User: How does this nanobody sit on its target, an NAD(P)-binding protein from leotiomyceta, or possibly one domain of it?

Target: MSTQLLCGKICAITGGVTGIGRAIALEYIAQGACVAVNHLGDSSSSSHFQSMRLEAAQALPKDEEVDKRLIEVPGDISDQATAVRLVARTVEVWGGLDVFVSNAGICEFAEFLE

Starting design: QVQLQESGGGLVQAGGSLRLSCAASGSTFSDYFMGWYRQAPGKQRELVAVILSEDKFAADSVKGRFTISRDNAKNTVYLQMDSLRPEDTAVYYCNAFRLPWVMLQYWGQGTQVTVSS

The two are predicted to dock like this:
Amino acid sequence: MSTQLLCGKICAITGGVTGIGRAIALEYIAQGACVAVNHLGDSSSSSHFQSMRLEAAQALPKDEEVDKRLIEVPGDISDQATAVRLVARTVEVWGGLDVFVSNAGICEFAEFLE
Amino acid sequence: QVQLQESGGGLVQAGGSLRLSCAASGSTFSDYFMGWYRQAPGKQRELVAVILSEDKFAADSVKGRFTISRDNAKNTVYLQMDSLRPEDTAVYYCNAFRLPWVMLQYWGQGTQVTVSS
């Protein structure tokens, strides 16, 4: 609100629609960041994204569209193709990637990228 | 540390083809995201394509015309550019990074591609 610690920063967060990942994503948006959140893409995760989108809109100035600050990238992050889509979509939408938060299981992610 | 050097740019007629190469030096590349970006005069740099291992992504503006590939034995990433258009005119940059270390990205110096009508 009064601080914009992440103004202009471009972030991607795995498992970003519930729990700790969601809390990080919402705080990042409140601090001026653009955030891509990955989730599994099932009906539950998609519903969580929709509620998250409404909550994020409350943290933004009145005429700012939340869809310019928050996007979703569904898919199982243990699948390398999902990680590629998360990176590519984030960069395509905002032109870069400054912060990557690995909230999903790190050993699954590391084995996939090795 | 990774060092990247692009080559293969030049002047080409619309409808023609070019193949860009990005030679990388350093240790292993197999776990790096490798990509191509471009920047036209007066515009922001934009993603063209990215590859990790066998998985690829191409931006909508070039999908079906440009293909990214890699040859791990040669530590080289390629961008095959077909059906070139004047709006593809830009400096093309090679990029590399690995997750989660996105703050440590490597960039080449760029190669000019000019497409004449």

Model: All structures and binding effects here are computed, with no experimental check. Numbering runs sequentially along each chain, not by an antibody scheme.

The binder's CDR1 residue F33, framework residues Y37 and L47, and CDR2 loop cover a target helix spanning Q80 to E92. CDR3 reaches the target's loop and strand from L97 to F100. Each trial mutates the reference, meaning the best binder so far.

User: Could S to N at position 53, F to N at 97 and L to F at 99 cost the binder some grip?

Model: Yes, the predicted grip loosens greatly. Binder F97 and L99 normally share target V87, while S53 grazes target Q80. The variant cannot be placed reliably, so lost hydrophobic packing is only a plausible cause.

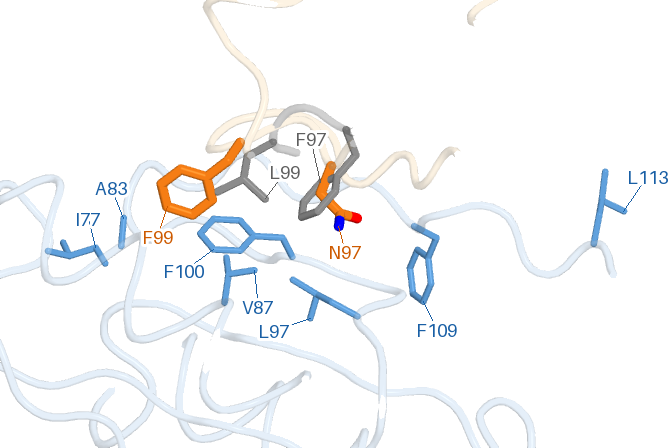
L to F at 99 and F to N at 97 near target V87, L97 and F100, with old side chains gray, new ones orange and target residues blue. These views use one predicted model apiece and draw its polar contacts as dashes; some don't hold up in repeat predictions, and the text doesn't count them.

User: True or false: P to G at position 100 with M to I at 103 would cost binding.

Model: True, the predicted loss is large. In CDR3, P100 rests on target F100 and M103 on target D98. No dependable pose emerges; glycine may make the loop too flexible.

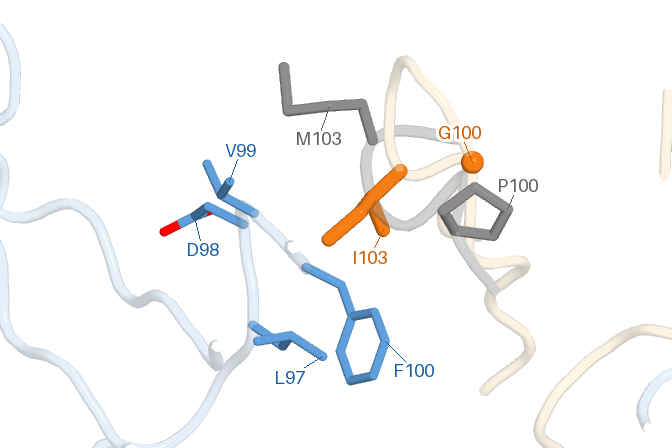
M to I at 103 and P to G at 100 beside target D98 and F100.

User: Before I order W to L at position 101 with M to I at 103, does that hurt binding?

Model: Yes, modelled binding suffers. Binder W101 has no lasting target contact, whereas M103 meets target D98. The new pose is uncertain, and neither mutation can be singled out.

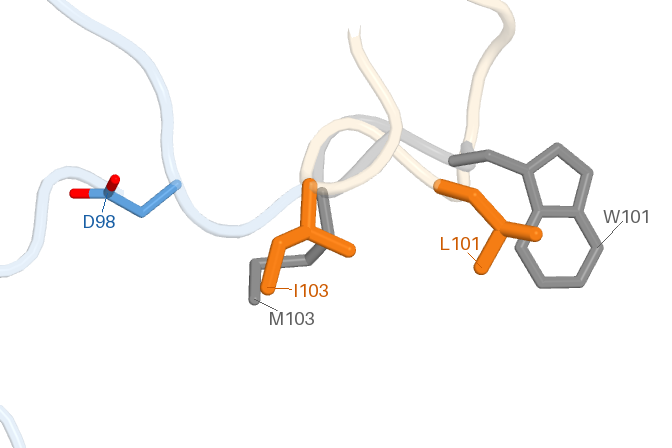
W to L at 101 and M to I at 103 near target D98.

User: After F to I at position 29, S to N at 53 and F to M at 97, does binding go down?

Model: Yes, it is predicted to fall. Binder N53 gains a hydrogen bond to target Q80, but M97 only brushes target V87 and L97, where the ring sits snugly. That loss may outweigh the bond. Position 29 in CDR1 makes no steady contact either way.

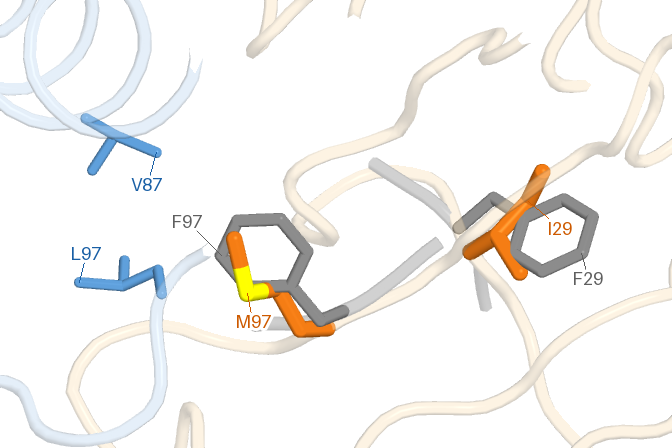
F to M at 97 and F to I at 29, with target V87 and L97.

User: Could D to N at position 31, L to G at 52 and P to A at 100 weaken the grip?

Model: Yes, the computed grip is far weaker, with no trustworthy pose. Binder D31 lacks a steady contact, but L52 lies against target Q80 and V84, and P100 against target F100. Trimming both probably removes useful packing.

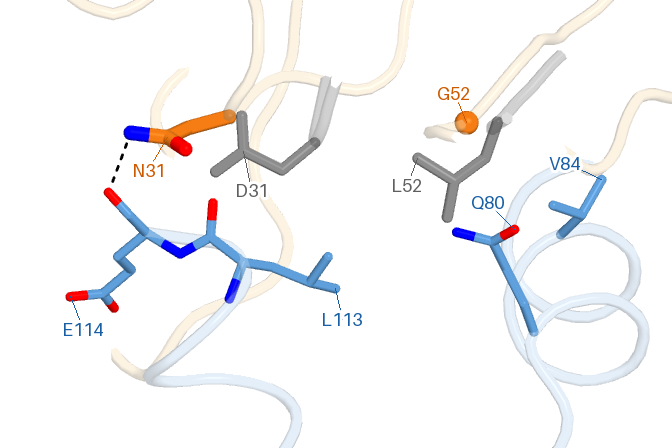
L to G at 52 and D to N at 31, with target Q80 and V84.

User: True or false: D to M at position 31, K to M at 56 and V to Y at 102 would reduce binding.

Model: True, predicted binding drops sharply. Binder D31 and K56 make little contact, while V102 nestles against target residues L97 through F100. Tyrosine may be too bulky there, though its placement is unresolved.

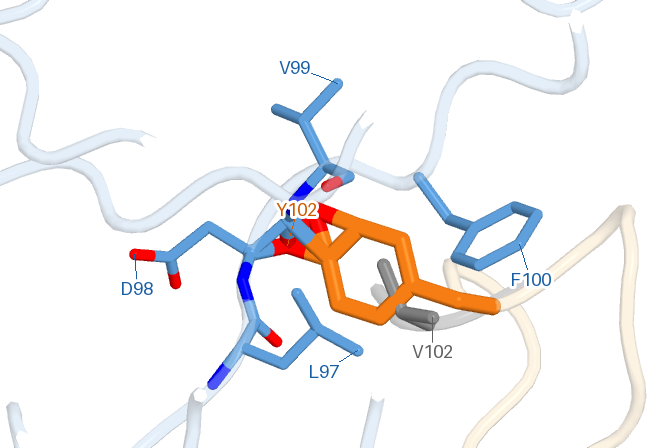
V to Y at 102 beside target L97 through F100.

User: Before ordering F to Y at position 57 with L to R at 99, should I expect harm?

Model: Yes, binding is expected to suffer badly. Binder F57 leans on target A88 and E92, and L99 on target V87 and F100. No clear pose remains, possibly because arginine brings charge into a hydrophobic patch.

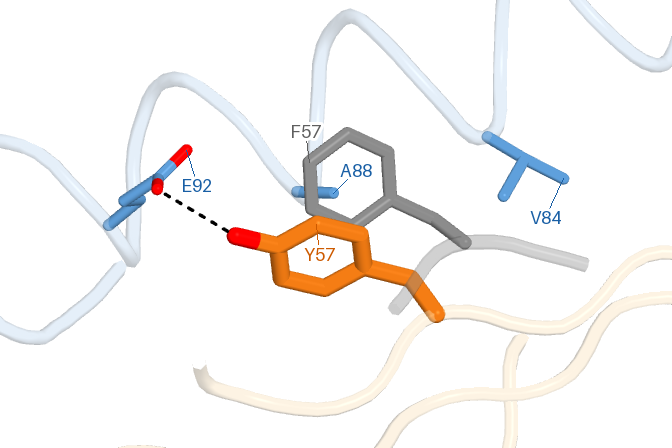
F to Y at 57 near target A88 and E92.

User: With F to D at position 33, L to D at 52 and K to R at 56, does binding fall?

Model: Yes, steeply in the prediction, and the pose is unreliable. Binder F33 covers target A83, V84 and V87; L52 also meets target V84, which K56 only skims. Burying two carboxylates on that nonpolar surface is probably costly.

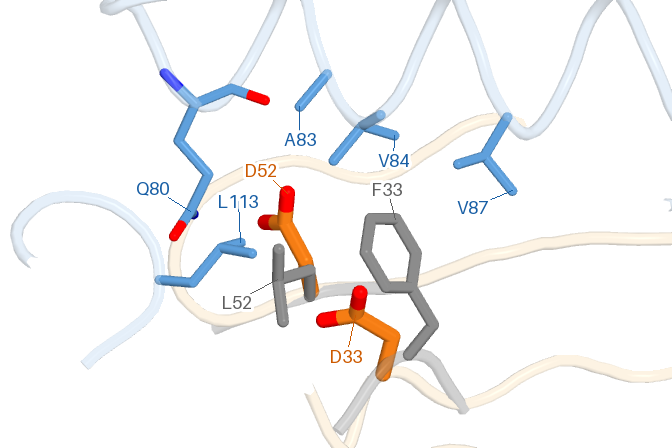
L to D at 52 and F to D at 33, overlaid on the reference pose near target Q80, V84 and V87.

User: Could V to I at position 50 and L to I at 52 loosen the hold?

Model: Yes, the modelled hold loosens. In CDR2, position 50 still only grazes the helix. Binder I52 keeps the packing against target Q80 and V84 but loses the backbone hydrogen bond to Q80, perhaps because the altered branching shifts the loop.

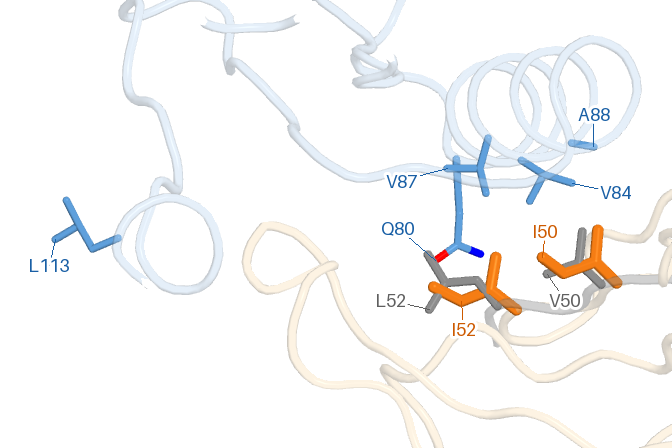
L to I at 52 and V to I at 50 near target Q80, V84 and A88.

User: True or false: D to W at position 55 with F to P at 57 would cost binding.

Model: True, much predicted binding is lost. Binder D55 hydrogen-bonds to target Q80, and F57 covers target A88 and E92. The new contacts are uncertain, but a bulky ring and a constrained backbone could distort CDR2.

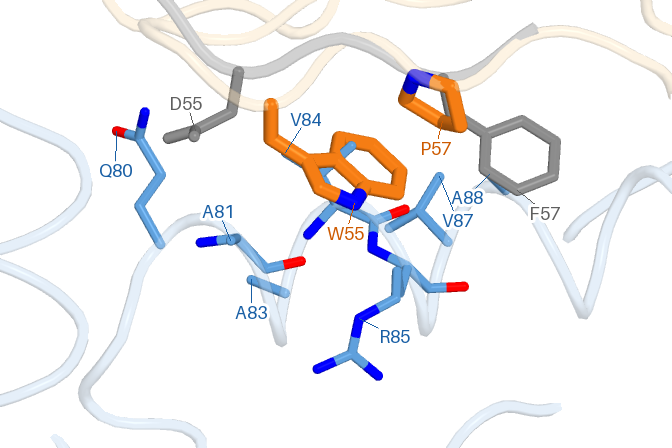
D to W at 55 and F to P at 57, overlaid on the reference pose near target Q80, V84 and A88.

User: Before I order L to K at position 52 with V to Q at 102, does it hurt?

Model: Yes, computed binding suffers heavily, leaving no credible pose. Binder L52 lies on target V84 and V102 on the target strand, so polar replacements plausibly weaken both patches.

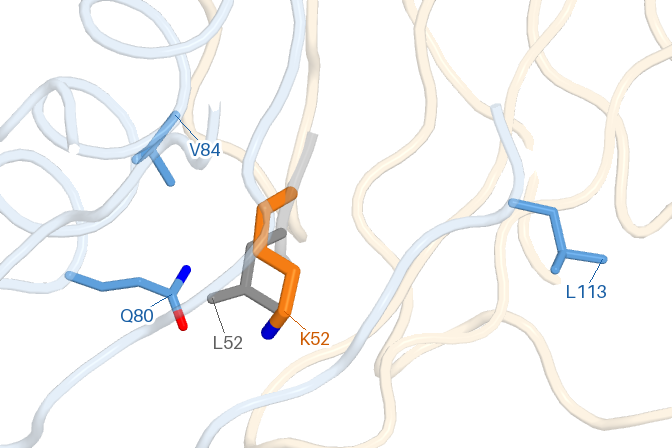
L to K at 52 beside target Q80 and V84.

User: After L to Y at position 99 and Q to L at 105, does binding decline?

Model: Yes, the predicted decline is large and the pose unsettled. Leucine cannot reproduce binder Q105's hydrogen bond to the backbone of target L97, and tyrosine may crowd target V87 and F100.

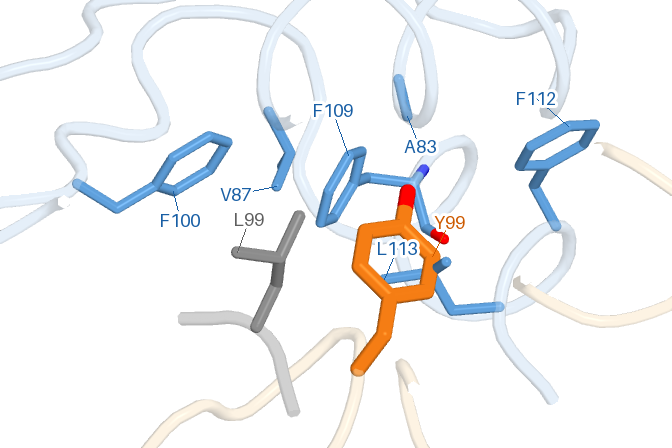
L to Y at 99, overlaid on the reference pose near target V87 and F100.

User: Could L to H at position 52 and E to L at 54 cost some grip?

Model: Yes, the predicted grip slackens. Binder H52 hardly reaches target Q80 and V84, position 54 loses its faint touch on Q80, and binder D55 loses its hydrogen bond there. CDR2 seems less well seated.

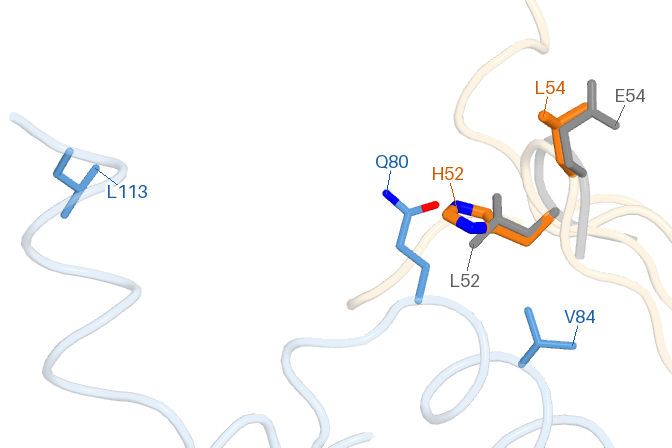
L to H at 52 and E to L at 54 near target Q80 and V84.

User: True or false: S to N at position 53, P to G at 100 and V to Y at 102 would reduce binding.

Model: True, modelled binding weakens. Binder S53 skims target Q80, while P100 and V102 both meet target F100. Disturbed CDR3 packing is a reasonable guess, with no firm pose to confirm it.

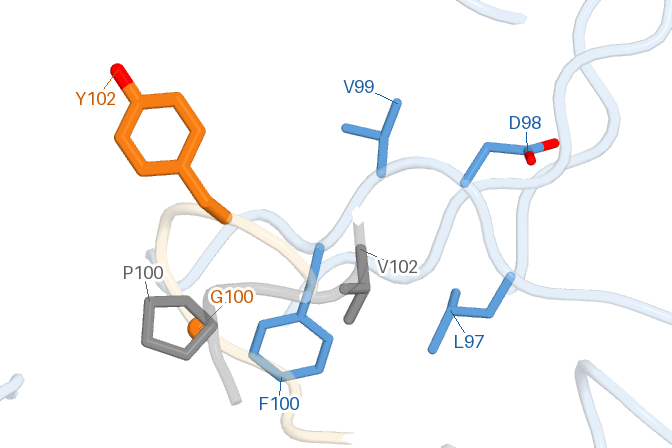
V to Y at 102 and P to G at 100, overlaid on the reference pose near target L97 through F100.

User: Before I order S to N at position 53, K to P at 56 and F to Y at 57, do they hurt binding?

Model: No, they are predicted to help, and this becomes the reference. Binder N53 turns a faint contact with target Q80 into packing and a hydrogen bond. Y57 keeps the ring's contacts, adds target R85 and hydrogen-bonds to target E92. P56, like lysine, just brushes target V84. Elsewhere, binder D60 gains a backbone hydrogen bond with target E92, and D55 stops packing against target V84.

The new bonds may explain the gain, though no mutation is isolated. The earlier losses involving N53 or Y57 may stem from their companions.

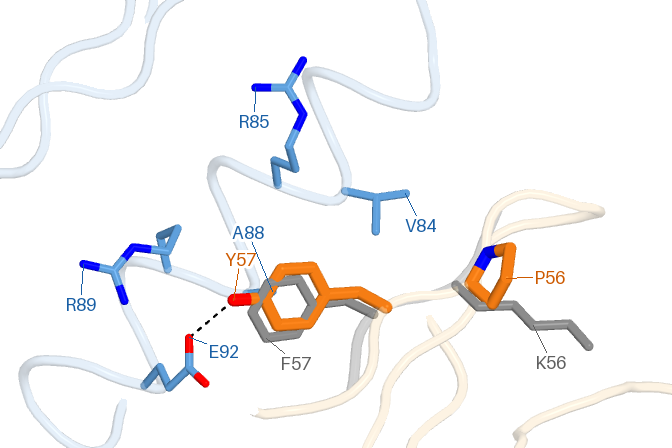
F to Y at 57 and K to P at 56 near target V84, R85, A88 and E92.

User: With F to N at position 33 and P to V at 56, does binding go down?

Model: Yes, predicted binding falls far below the new reference, and no convincing pose appears. Binder P56 scarcely meets target V84, so the likelier cause is taking F33's ring off target A83, V84 and V87.

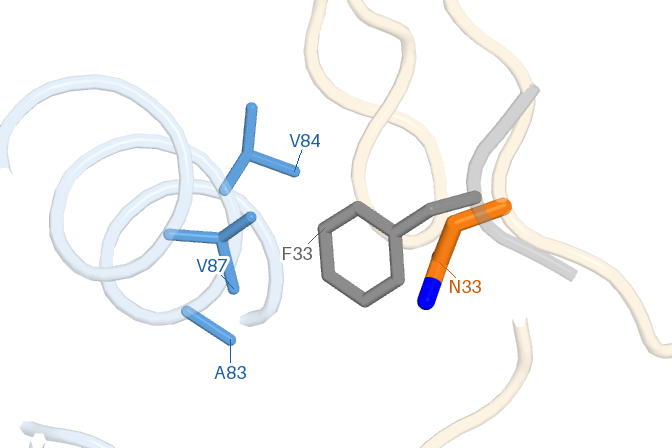
F to N at 33, overlaid on the reference pose near target A83, V84 and V87.

User: Could D to S at position 55 and L to V at 99 weaken the grip?

Model: No, the predicted grip tightens, and both mutations are kept. Binder S55 trades a hydrogen bond to target Q80 for packing and still meets target A81. Binder V99 keeps target F100 but leaves V87. Binder Y57 gains packing on target V84, as does F97 on target L97.

Binder L52 and D60 lose their backbone hydrogen bonds, but D60 also no longer sits near the like charge of target E92. Better packing and less repulsion may outweigh the lost bonds.

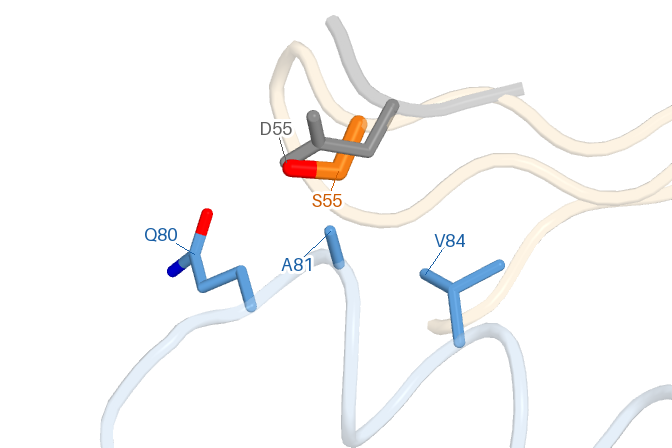
D to S at 55 beside target Q80, A81 and V84.

User: Which design is best overall?

Model: Predicted to bind far better than the start, it is: QVQLQESGGGLVQAGGSLRLSCAASGSTFSDYFMGWYRQAPGKQRELVAVILNESPYAADSVKGRFTISRDNAKNTVYLQMDSLRPEDTAVYYCNAFRVPWVMLQYWGQGTQVTVSS

It carries S to N at position 53, D to S at 55, K to P at 56, F to Y at 57 and L to V at 99.

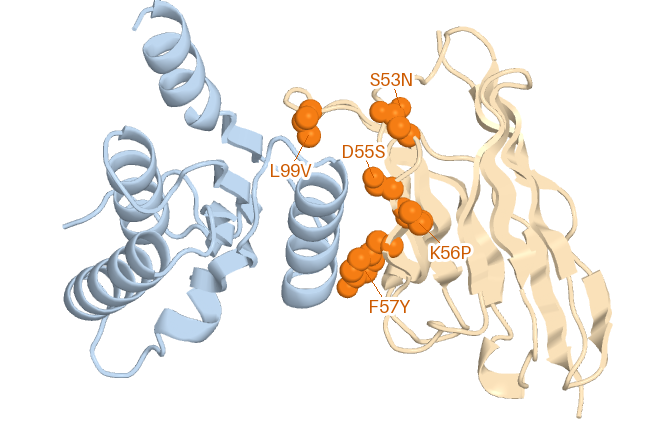
The final complex, with the target pale blue, the binder pale orange and side chains that differ from the start as orange spheres.

User: What does this target want from a binder?

Model: The predictions favor a hydrophobic core with polar edges, although grouped mutations make each preference an inference. On the binder, that means aromatic F33 and F97 over target V87, leucine at 52 against target V84, and compact V99, P100 and V102 along the target strand. At the edges, binder N53 and Y57 hydrogen-bond to target Q80 and E92, with small, neutral S55 between them in CDR2.

They disfavor charged or polar replacements in that core, tyrosine at binder positions 99 and 102, and giving up the proline at binder position 100.